Engineer: How does a nanobody grip a surface where charged side chains sit right beside hydrophobic ones? That is the problem posed by this site on a bacterial GIY-YIG domain-containing protein.

The target sequence is MCNRHAFDFDADKAYEDQLVSVLDASPNHPLTAPEAPQQPGIYVLFRKGLPVYVGQAVKLRGRLSDHRKKIENRQGISAGEVTCRFLTIRTMWEVARAEAALIQRYKPDWNGIPGFSMHIPGIGRLGKPGYVNEWDKRFPPRKK

The starting nanobody is EVQLVESGGGLVQAGGSLRLSCVASGITISNDPLAWYRQPPGNERDWVATISGSDPDYADSVKGRFTVSRDNAKNTLYLQMNSLEPEDTATYYCWDNTERIWGQGTLVTVSS

Analyst: It has to cover nonpolar patches without stranding the polar groups around them. All structures and binding effects here are computed, not measured. Numbering runs sequentially along each chain rather than following an antibody scheme.

Engineer: Take the binder's Asp32Glu, in CDR1. How does it fare?

Analyst: It is predicted to bind more weakly than the start. Asp32 forms a salt bridge with the target's Arg105. Glutamate keeps the charge and adds a methylene, but this candidate has no reliable pose, so the cause is unclear.

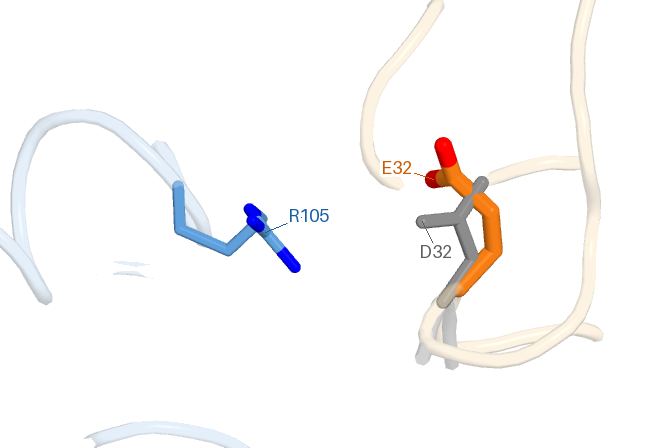
Asp32Glu beside Arg105, with the old side chain gray, the new one orange and target residues blue. In every panel, a dashed line is a polar contact in that particular model; the text counts only contacts that most of the models share.

Engineer: What about Ser52Gln, in CDR2?

Analyst: Weaker binding is predicted. Ser52 hydrogen-bonds through its backbone to the target's Arg85. With glutamine the binder cannot be placed confidently; perhaps a long polar side chain suits this spot poorly.

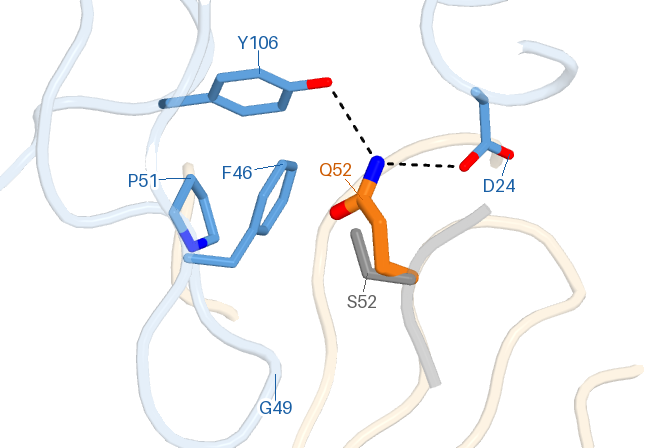
Ser52Gln with the target's Asp24, Phe46, Gly49, Pro51 and Tyr106.

Engineer: And Thr50Leu, also in CDR2?

Analyst: This candidate is predicted to bind more weakly, too. Thr50 hydrogen-bonds to the backbone of the target's Lys48 and rests against Gly49 and Leu50. Leucine is larger and lacks the hydroxyl, which may explain why no convincing pose emerges.

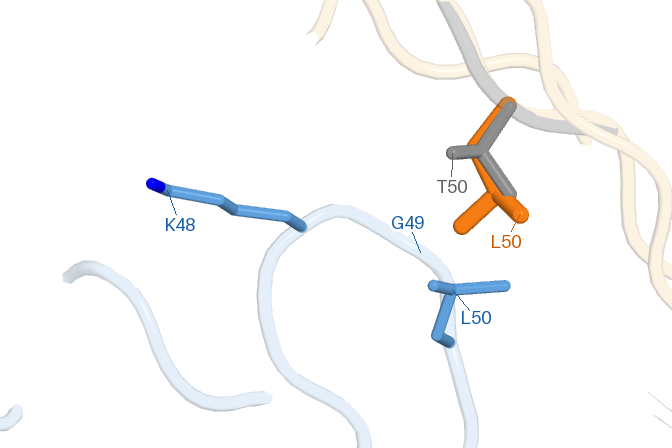
Thr50Leu, laid onto the earlier design's pose, near the target's Lys48, Gly49 and Leu50.

Engineer: Back in CDR1, what does Asp32Tyr do?

Analyst: Predicted binding is about unchanged, so the start remains the running best. Tyrosine lies against the target's Arg105 in place of the salt bridge, and the binder's Thr98 gains contact with the target's Lys107. The new packing may offset the lost charge pair.

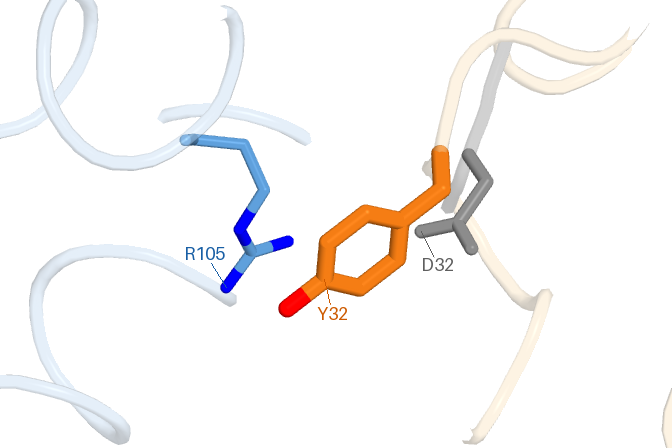
Asp32Tyr beside the target's Arg105.

Engineer: How does Ser52Leu compare?

Analyst: It is predicted to bind much more tightly and becomes the running best. Where serine offered a backbone hydrogen bond, leucine nestles against the target's Asp24, Phe46 and Arg85, bridging helix and strand residues. It probably buries nonpolar surface on the phenylalanine ring and the carbon portions of its charged neighbors.

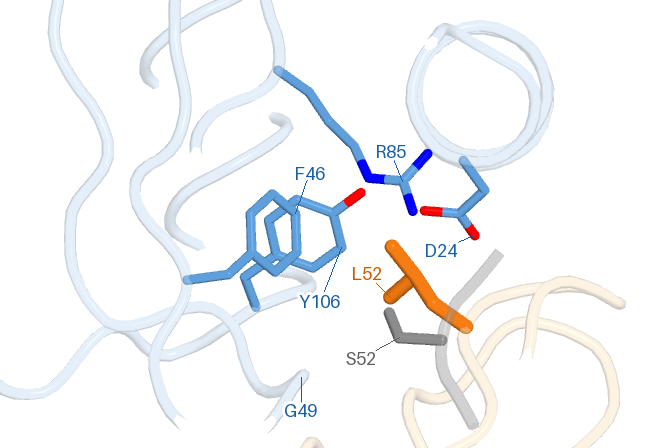
Ser52Leu among the target's Asp24, Phe46, Gly49, Arg85 and Tyr106.

Engineer: With Leu52 carried forward, what happens with Arg100Ser, in CDR3?

Analyst: The prediction is much weaker binding. Arg100 makes a salt bridge with the target's Asp109 and a hydrogen bond to the Lys107 backbone. Serine has neither the charge nor the reach, a likely reason the modeled arrangement becomes uncertain.

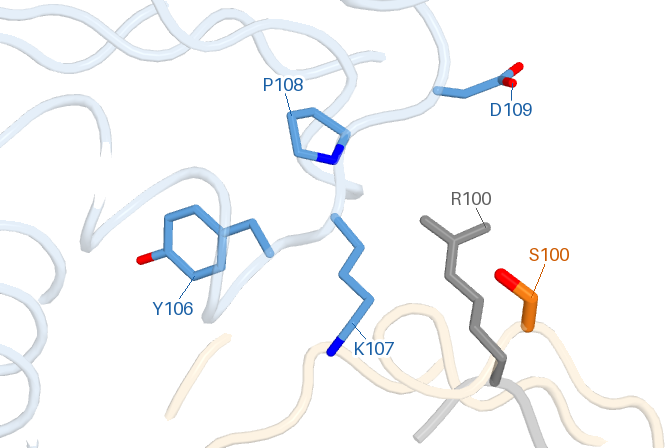
Arg100Ser with the target's Tyr106, Lys107, Pro108 and Asp109.

Engineer: And Thr98Arg, in the same loop?

Analyst: It is predicted to bind more weakly than the running best. Thr98 leans on the target's Arg105 and hydrogen-bonds to its backbone. Arginine keeps the packing, but loses that bond and brings two positive charges together. Both could hurt.

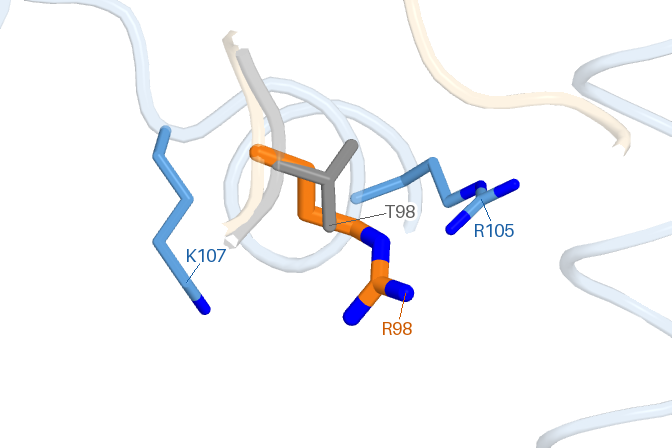
Thr98Arg near the target's Arg105 and Lys107.

Engineer: What does Leu52Ile give?

Analyst: Much weaker predicted binding. Leucine's fit against the target's Asp24, Phe46 and Arg85 gives way to an uncertain pose. Isoleucine is the same size but branches closer to the backbone, which suggests that shape matters as well as hydrophobicity.

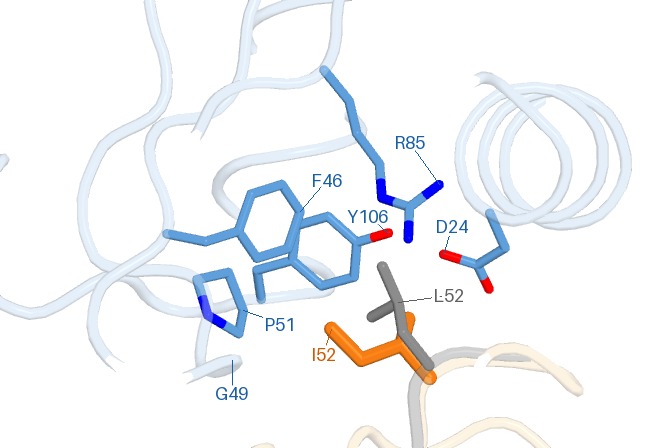
Leu52Ile among the target's Asp24, Phe46, Gly49, Pro51, Arg85 and Tyr106.

Engineer: How about Leu52Asp?

Analyst: That candidate is also predicted to bind far more weakly, and has no dependable placement. Aspartate branches where leucine does, but would put a charge by the target's Phe46 and acidic Asp24. The nearby Arg85 apparently cannot compensate.

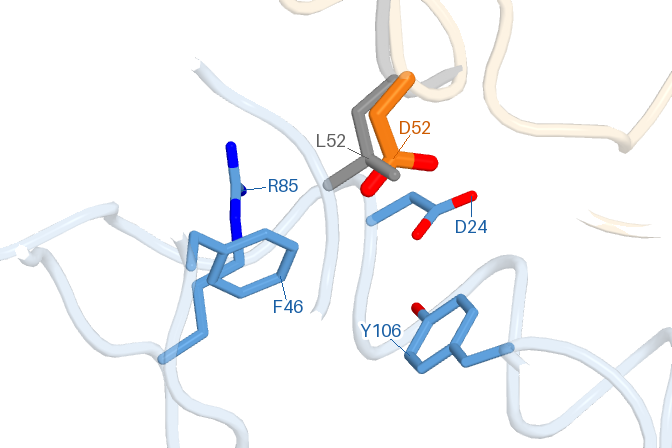
Leu52Asp, laid onto the earlier design's pose, with the target's Asp24, Phe46, Arg85 and Tyr106.

Engineer: And Leu52Val?

Analyst: Again, binding is predicted to be much weaker. No trustworthy pose results, but valine shares isoleucine's early branch and is shorter, so it may fall short of the patch that leucine covers.

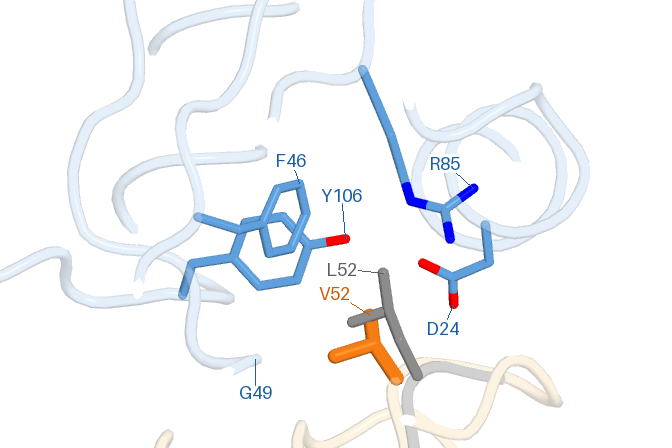
Leu52Val among the target's Asp24, Phe46, Gly49, Arg85 and Tyr106.

Engineer: Next door in CDR2, what comes of Gly53Glu?

Analyst: It is predicted to bind more weakly. Glycine only grazes the target's Asp24, whereas glutamate presses on Ser21 and Asp24, placing acid beside acid. The binder's Ser54 gains hydrogen bonds to Asp24, but Leu52 loses contact with that residue, and the binder's Asn97 loses its bond to the target's Tyr106 backbone. Repulsion and these losses seem to outweigh the gains.

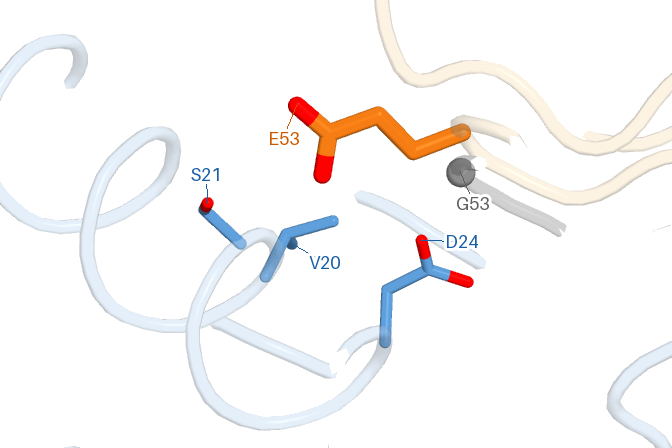
Gly53Glu near the target's Val20, Ser21 and Asp24.

Engineer: Returning to CDR3, what of Thr98Glu?

Analyst: This one is predicted to bind much more weakly. Glutamate still packs against the target's Arg105 and even forms a salt bridge with it, but threonine's hydrogen bond to the backbone is gone. Since both charges lose ground here, that bond or threonine's compact shape probably matters more than charge pairing.

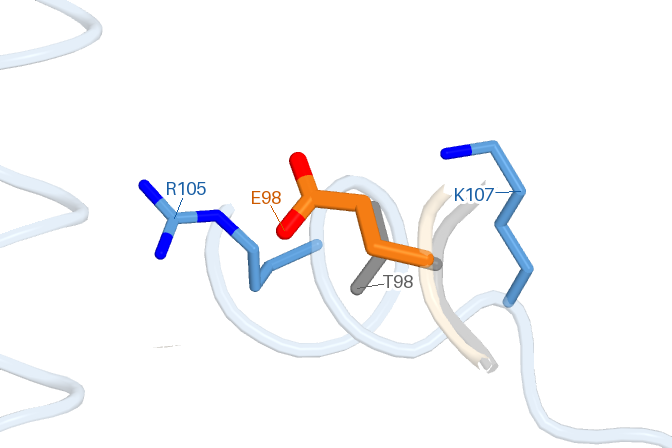
Thr98Glu near the target's Arg105 and Lys107.

Engineer: How does Arg100Tyr fare?

Analyst: A large loss of binding is predicted, with the pose left unresolved. Tyrosine is bulky and can donate a hydrogen bond, but cannot replace the salt bridge to the target's Asp109. Taken with serine, this points to a need for arginine's charge and geometry.

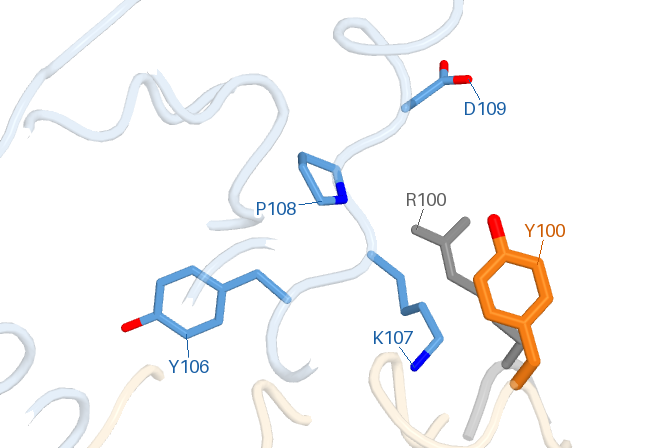
Arg100Tyr with the target's Tyr106, Lys107, Pro108 and Asp109.

Engineer: And Thr50His, in CDR2?

Analyst: It is predicted to bind far more weakly, and the binder finds no credible position. Histidine can hydrogen-bond, but its ring may not fit where threonine meets the target's Lys48 backbone, Gly49 and Leu50. Both larger replacements fare poorly, hinting at limited room.

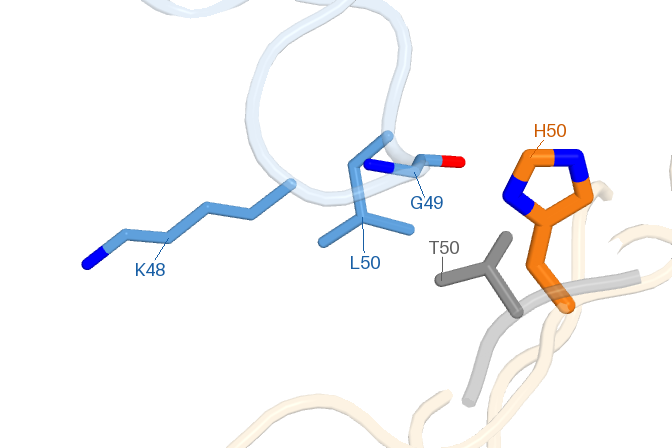
Thr50His near the target's Lys48, Gly49 and Leu50.

Engineer: What does Asp57Ser do, further along CDR2?

Analyst: It is predicted to bind more tightly and becomes the running best. Aspartate sits against the target's Gly49, which serine only brushes. The contacts do not explain the gain, though removing an unpaired charge from the interface might help.

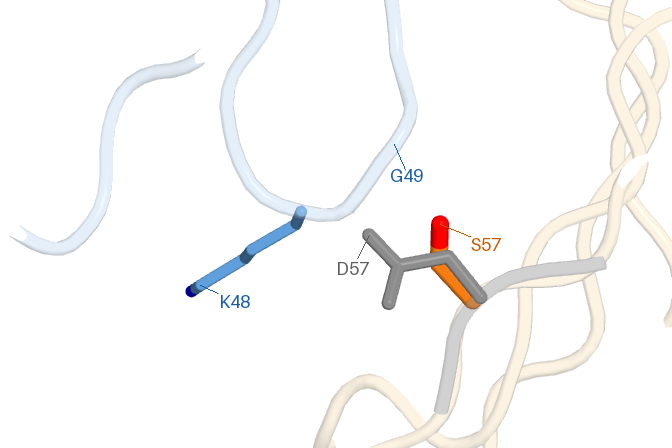
Asp57Ser near the target's Lys48 and Gly49.

Engineer: Which design comes out best overall?

Analyst: The one carrying Ser52Leu and Asp57Ser. It is predicted to bind much more tightly than the start, though confidence in its modeled interface is only moderate.

Its sequence is EVQLVESGGGLVQAGGSLRLSCVASGITISNDPLAWYRQPPGNERDWVATILGSDPSYADSVKGRFTVSRDNAKNTLYLQMNSLEPEDTATYYCWDNTERIWGQGTLVTVSS

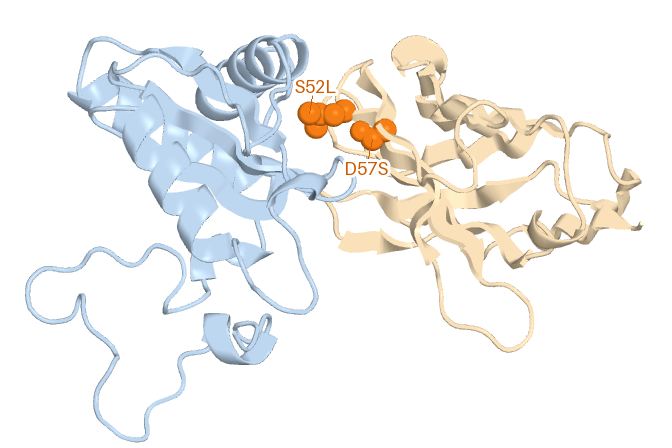
The final complex, with the target pale blue, the binder pale orange and the substituted side chains as orange spheres.

Engineer: So what does this target want from a binder?

Analyst: The predictions favor leucine at binder position 52, against the target's Asp24, Phe46 and Arg85. They favor compact threonines at 50 and 98, bonded to the backbones of the target's Lys48 and Arg105, and arginine at 100, reaching the target's Lys107 backbone and Asp109. Serine is preferred to aspartate at 57, while 32 accepts aspartate or tyrosine in the starting design.

Other contacts appear in the model but are untested by substitution. The binder's Pro33 meets the target's Pro51 and Tyr106, its Ala35 and Asn97 meet Leu50, its framework Trp47 meets Lys48, and its Asp55 pairs with Arg85.

The predictions argue against glutamate at 32 or 53, bulk at 50, polar or beta-branched residues at 52, either charge at 98, and giving up the arginine at 100.